The target is a DUF4595 domain-containing protein from Flavobacteriaceae.

Target sequence: MQNNLILLLLVTVIFSCSNSESNENDNQPKLIMVTELITQNGELTDFGPESNVTYQYNSNNFVSVLTASGGYIKEFTYNSNNQVISETYNNENGVSYTINYMYENGLITMETYEDDSYIEFVYTNNLVSQMLFNYPNNPQNNSSISLTYDANANIKTLIDDATSEIFESYDYDNMINPFSLLFPSSYNKIKRISNNNMTYREDCNRITVYDYNNQNLPMSSTYNDCGGFTKERVYFYE

Starting minibinder: MIIEIKIKLYDGKEYYVVIDDDPDGSLLTDKVAIFKIDENGDESMLIVFRAPFYDDLEDIIEEVLDMLGIDEDDVEEII

Here is the predicted structure of the unmutated complex.
Amino acid sequence: MQNNLILLLLVTVIFSCSNSESNENDNQPKLIMVTELITQNGELTDFGPESNVTYQYNSNNFVSVLTASGGYIKEFTYNSNNQVISETYNNENGVSYTINYMYENGLITMETYEDDSYIEFVYTNNLVSQMLFNYPNNPQNNSSISLTYDANANIKTLIDDATSEIFESYDYDNMINPFSLLFPSSYNKIKRISNNNMTYREDCNRITVYDYNNQNLPMSSTYNDCGGFTKERVYFYE
Amino acid sequence: MIIEIKIKLYDGKEYYVVIDDDPDGSLLTDKVAIFKIDENGDESMLIVFRAPFYDDLEDIIEEVLDMLGIDEDDVEEII
């Protein structure tokens, strides 16, 4: 009996201290939709002047379904620890693919595809410090990048490992990025979803301006990009 | 956001490209899945890659063509 109680307590402690994900924003507004308007040199683009994405949440307050204008759906599958184990894209034309995620110690170490290609994630201090792109059927395309972070664990630089050159750098404000609240932390880390809202990207000197509500969540954002493009987003919460 | 593109060649070959842009549009999460479309309209997956170095859709399309070994002069239409 004592050994069974000790084993139960050990399992409970391990399970309670396990890599289970939780969403700590349960009483906060949830992002339910983002619209995006893209213009080029002040004119609407041929890709349609406005698009939207809607988010449906599971009972643990993580996104289970993403639905986009244009008729595609992404479905996210979670294990009992609230970890994303796969995602599946489907559209109205019957195009489908699934991405699978493998975990070690609560961290995603591999992202795998149906053509046997995969990404390996190397961690330093629980942050992705390197991504290794592997193409077994086309190994000449193998590559890697290294990542550095700011004090708030946002990606600061991207480094091409073949040249050791920084090819991207970012700045952020100190406000919560609403996209970081949709998925578990383990998923955000490998998808490079920042904790704070990006205000600057070195490439093309892209500046993003946000309008915040009284809860310090973005109501809208706008940035100008290379080639005279402008992207305007509106954020909807429930 | 996801972007779907069809590439048609003058020889009648068609490819379907799905570009999965990251949810905040600011970081390198773009996934590009390329499918070959046969004469019956059936699709088969050829390549999935990440596009961490590309600034816009035109750069991604150029990489897609390079990975497929397609000369730009052979492209009839991109939709």

Every structure and effect described here comes from a computer model's prediction and assessment of the interface, with nothing measured.

The first mutant, V18T/F53W, ranked worse than the starting design, which remained the baseline. The binder's V18 had rested against target Y89 and Y97, and its loop residue F53 against target I145, D160 and F167. Added polarity at one site or added bulk at the other may have hurt, but the mutant could not be placed reliably.

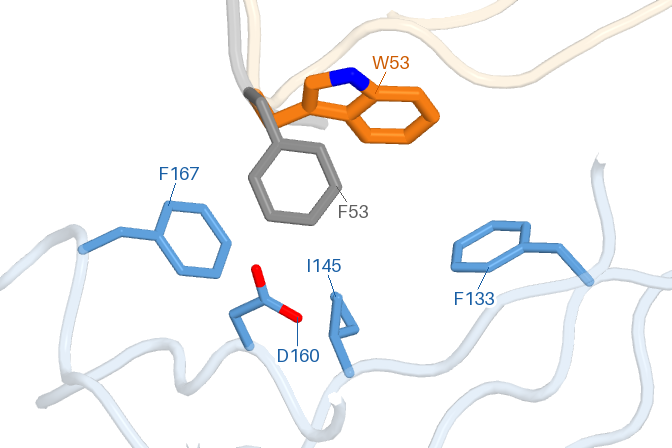
F53W overlaid on the earlier pose near target I145, D160 and F167, with the old side chain gray, the new one orange and target residues blue. These views use one predicted model apiece and draw its polar contacts as dashes; the text counts only contacts that most of the models share.

I2Q/V18M also ranked worse. Both changes removed branched, hydrophobic strand residues that had lain against target tyrosines: Y72 and Y89 for I2, Y89 and Y97 for V18. Those rings may prefer compact nonpolar partners, though the new pose was too uncertain to tell.

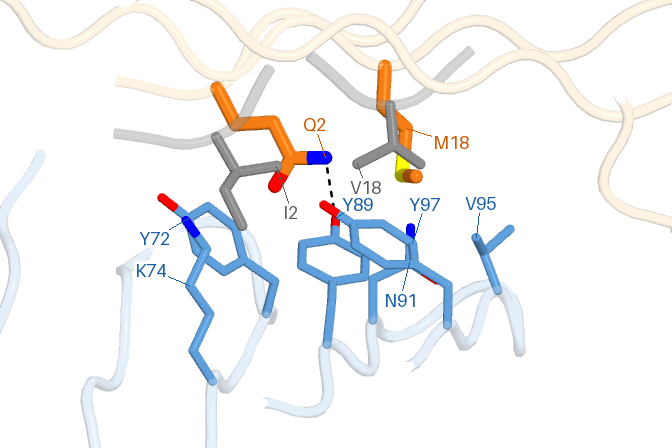
I2Q and V18M beside target Y72, Y89 and Y97.

With M1G/E43K, the modelled interface improved, giving a new baseline. K43 kept the glutamate's contact with target V95 and added a hydrogen bond to the backbone of target N93, where lysine can act as a donor. M1 had only grazed the target, so glycine gave up little. Binder M67 also gained contact with target N141.

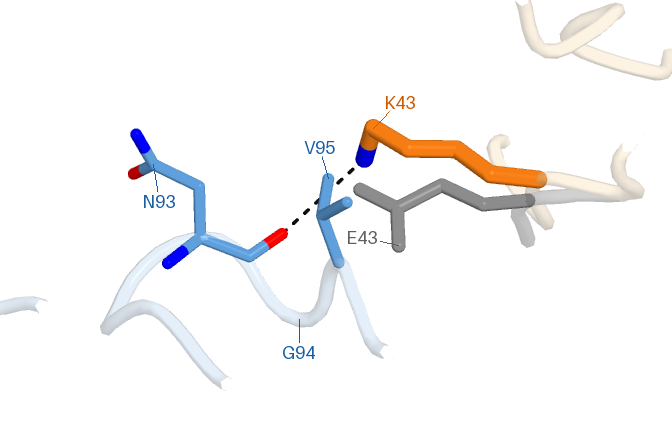
E43K next to target N93, G94 and V95.

V48I/D55N ranked better, and both changes were kept. On the fourth strand, I48 preserved backbone hydrogen bonds to target D115 and S117 while extending its packing from Y113 to Y97 as well. Loop residue D55 had sat near the target's similarly negative D203, and neutral asparagine turned that likely repulsion into a hydrogen bond. Either change could account for the gain.

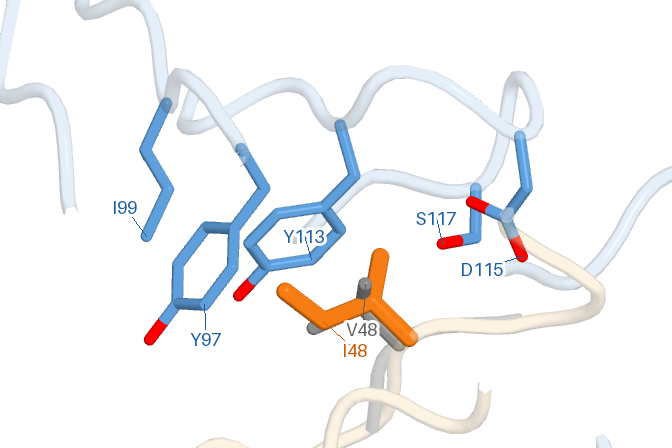
V48I among target Y97, Y113, D115 and S117.

The modelled interface deteriorated with G1A/A33L/I48P, and the binder shifted. L33 lost alanine's contact with target Y97, while A1 merely brushed the surface. P48 met target Y135 but gave up isoleucine's tyrosine contacts and backbone hydrogen bonds. Proline has no backbone NH and fits strands poorly, which plausibly contributed.

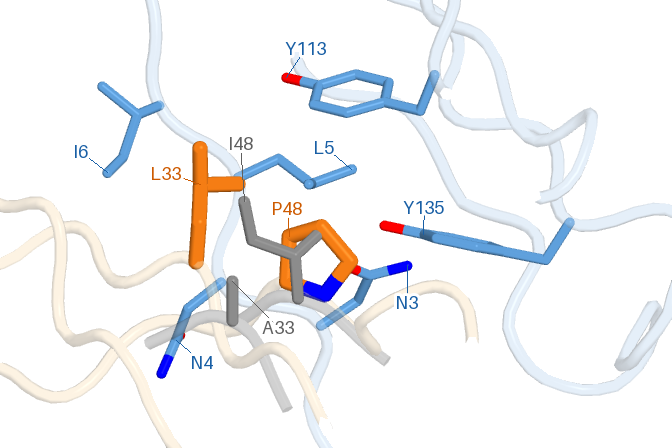
I48P and A33L with target Y113 and Y135, the old binder overlaid on the new pose.

K31L/Y54R ranked better and became the baseline. On the third strand, K31 had touched target I99 while holding a positive charge near target K191. Leucine removed that charge and nestled against target Y97, I99 and Y113, a patch that seems suited to a hydrophobic side chain. Position 54 stayed marginal, and binder I48 lost its hydrogen bond to target S117.

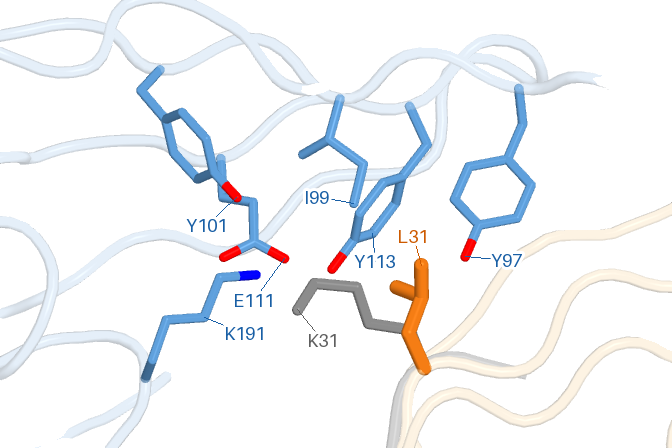
K31L facing target Y97, I99, Y113 and K191.

V18I/F53N/M67F ranked worse. Where F53 had spanned target I145, D160 and F167, the small, polar asparagine reached only F167. This looks like the main cost, since I18 kept target Y89 and added V95, and F67 retained methionine's contacts with target Y135 and N141.

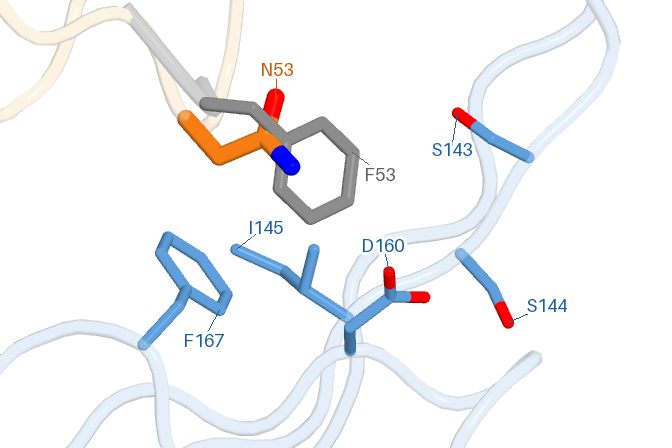
F53N near target I145, D160 and F167.

With K43P/R50Q/D56N, the modelled interface deteriorated. On the fourth strand, R50 had formed a salt bridge with target E111 and a hydrogen bond to the backbone of target I190. Glutamine still packed in that area but made neither bond. P43 also lost the hydrogen bond to target N93, and closer contact between N56 and target C226 apparently could not compensate.

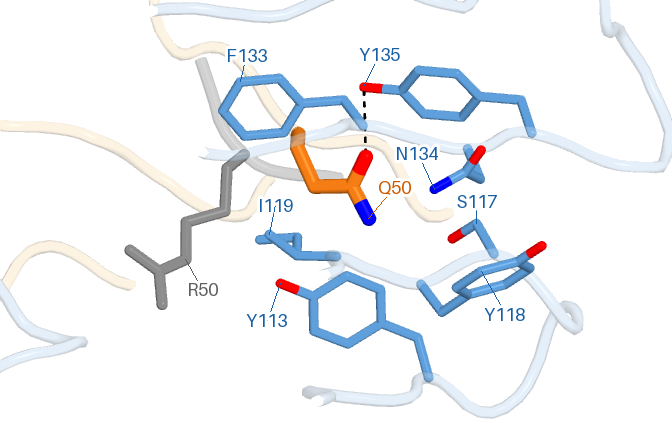
R50Q among target Y113, I119, F133 and Y135.

G25A/D56G ranked far worse, and the binder adopted a different pose. The backbone hydrogen bond from G25 to target R206 disappeared, as did the faint contact between D56 and target C226. Moving glycines can alter loop shape, but these contacts alone did not explain so large a drop.

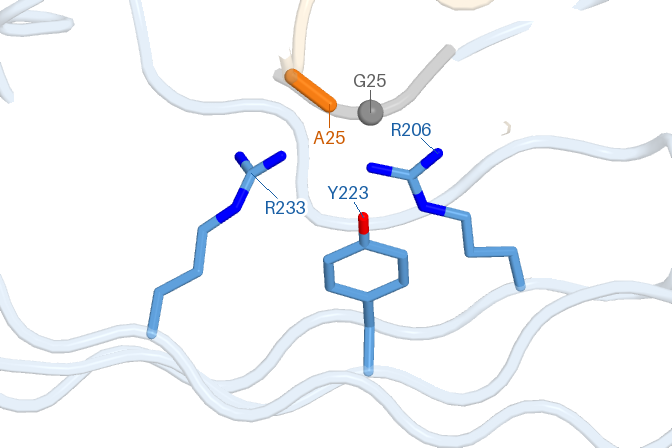
G25A with target R206, Y223 and R233.

I2R/G25Y/I48K made the modelled interface deteriorate sharply, leaving no trustworthy pose. I2 had lain against target Y72 and Y89, I48 against target Y97 and Y113, and G25 had bonded to target R206. Putting charges in place of both isoleucines probably spoiled their packing, while the part played by the new tyrosine was unclear.

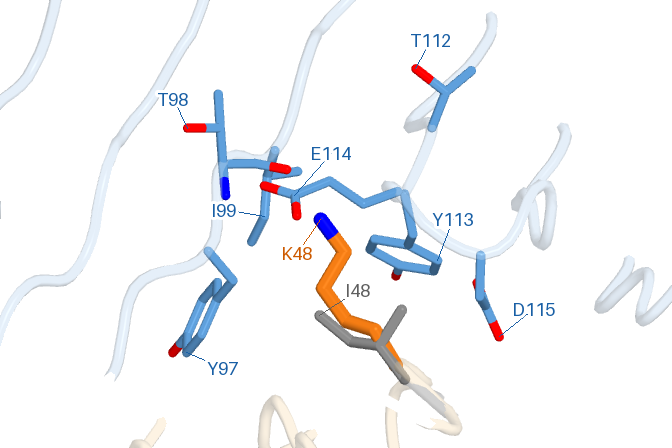
I48K overlaid on the earlier pose, beside target Y97, Y113 and D115.

E4D/L27I/R50E ranked worse. E50 gained a salt bridge with target R192, but it faced a like charge at target E111, arginine's former partner. The shorter D4 bonded to target N93 in place of Y89 and N91, and I27 only skimmed target I193. The new salt bridge seemingly did not repay the combined losses.

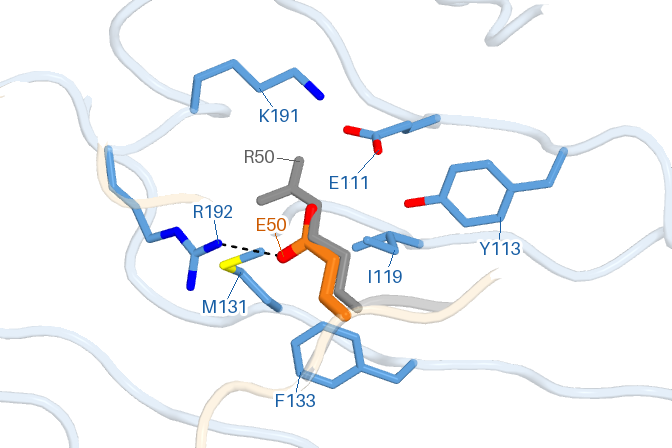
R50E near target E111, K191 and R192.

P52K/M67F left the modelled interface essentially level, so the baseline stood. Lysine gave up the packing of loop residue P52 against target F133, while F67 on the binder's helix added target N138 to its contacts with Y135 and N141. A loss and a gain may have cancelled, or neither mattered much.

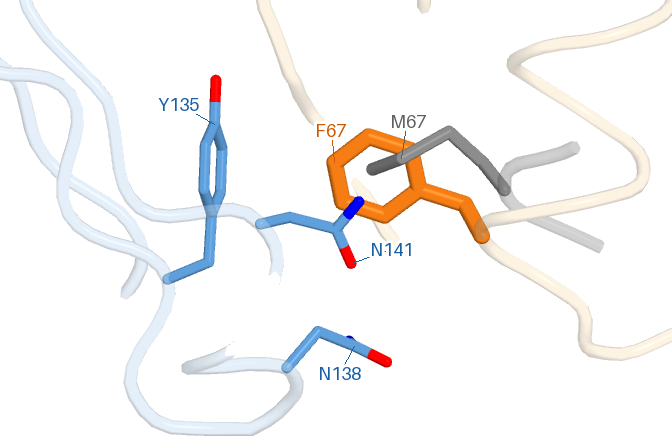
M67F against target Y135, N138 and N141.

G25W/I47K/R54Q ranked better and was carried forward. W25 exchanged glycine's bond to target R206 for packing against target E36 and R233, showing that this loop could accept a large ring. I47 had hardly reached the target, whereas K47 hydrogen-bonded to its N138. Q54 made no lasting contact, so the other two changes seem likelier contributors.

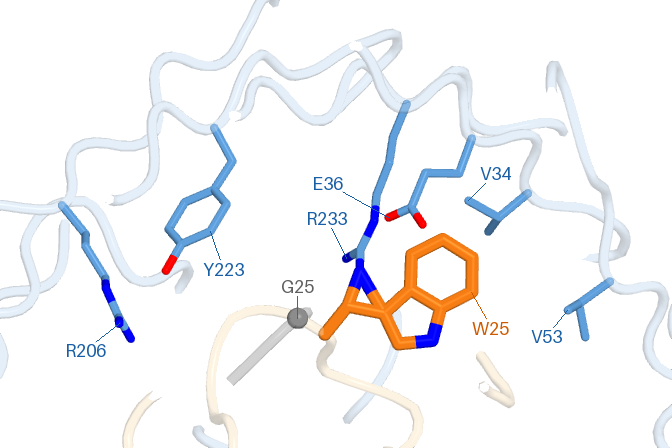
G25W alongside target E36, R206 and R233.

I2V/W25S/R50D ranked far worse, and no dependable pose emerged. Each change shortened a side chain in use: I2 on target Y72 and Y89, W25 on target E36 and R233, and R50 in its salt bridge with target E111. Aspartate would be expected to repel E111, though its share of the damage could not be separated.

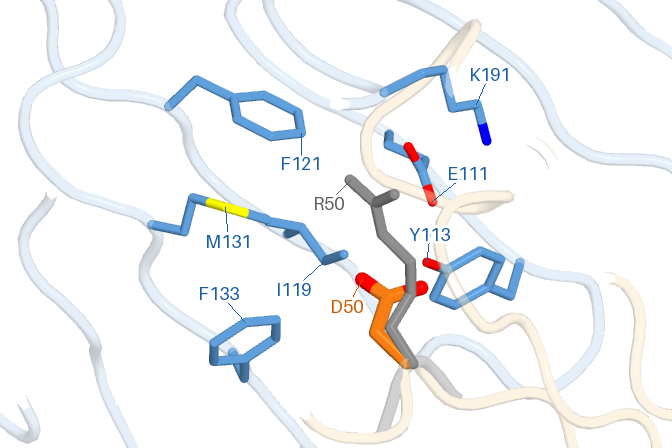
R50D overlaid on the earlier pose, near target E111, I119 and K191.

With G1A/E4T/Y16R, the modelled interface deteriorated greatly and the binder sat differently. E4 had hydrogen-bonded to target Y89 and N91, while Y16 had bonded to target N93 and leaned on V95. Neither replacement held a steady contact, and A1 touched only lightly. The original pair may have helped to align the binder's first two strands.

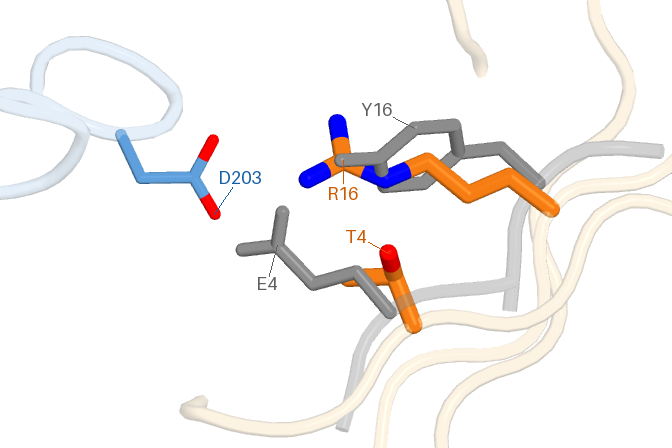
Y16R and E4T with target D203, the old binder overlaid on the new pose.

D24F/I34V/M67F ranked better and was kept. Loop residue D24 had hydrogen-bonded to target N177 and S194; phenylalanine instead reached target L66, F76, F183 and I193, a hydrophobic cluster well suited to its ring. F67 added packing and a backbone hydrogen bond to target N138, and its binder neighbour D66 bonded to target N141. Position 34 still made no steady contact. Since M67F had appeared twice without an improvement, F24 is the likeliest contributor, although it was never tested alone.

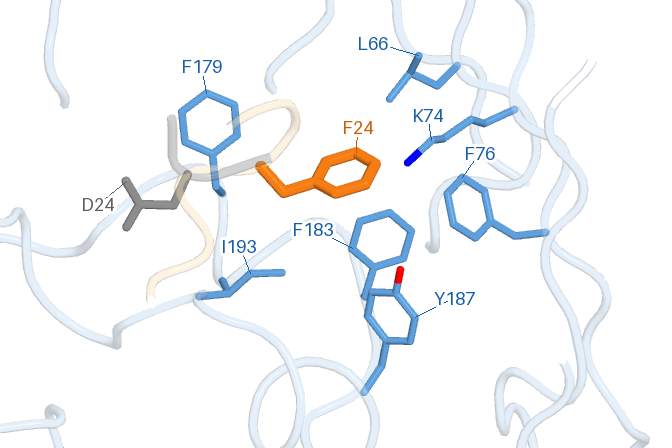
D24F among target L66, F76, F183 and I193.

That mutant was the best design overall, with a confidently predicted interface that ranked far better than the start. Relative to the starting sequence, it carried M1G/D24F/G25W/K31L/I34V/E43K/I47K/V48I/Y54Q/D55N/M67F.

Final minibinder: GIIEIKIKLYDGKEYYVVIDDDPFWSLLTDLVAVFKIDENGDKSMLKIFRAPFQNDLEDIIEEVLDFLGIDEDDVEEII

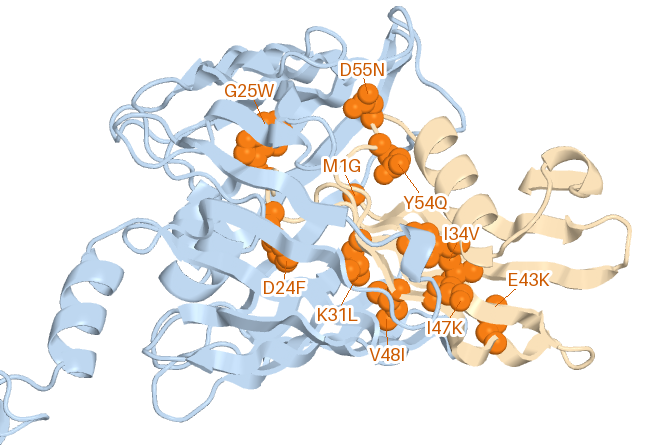
The final complex, with the target pale blue, the binder pale orange and side chains that differ from the start as orange spheres.

Because changes always came in groups, preferences at single positions remain inferences. The predictions favored covering the target's aromatic and hydrophobic patches: binder I2 and V18 around target Y89, and L31 and I48 on target Y97 and Y113. In the binder's loops they favored aromatic rings, with F24 in the cluster around target F76, W25 on target F179 in the final model, and F53 against target I145 and F167.

Around that packing, the predictions favored matched polar partners: binder R50 with target E111, E4 with target Y89 and N91, Y16 with target N93, K47 with target N138, and a neutral N55 beside target D203. They disfavored mutants that put polar or charged residues at binder positions 2 and 48, proline in the fourth strand, a small polar residue at 53, or a neutral or acidic side chain in place of R50.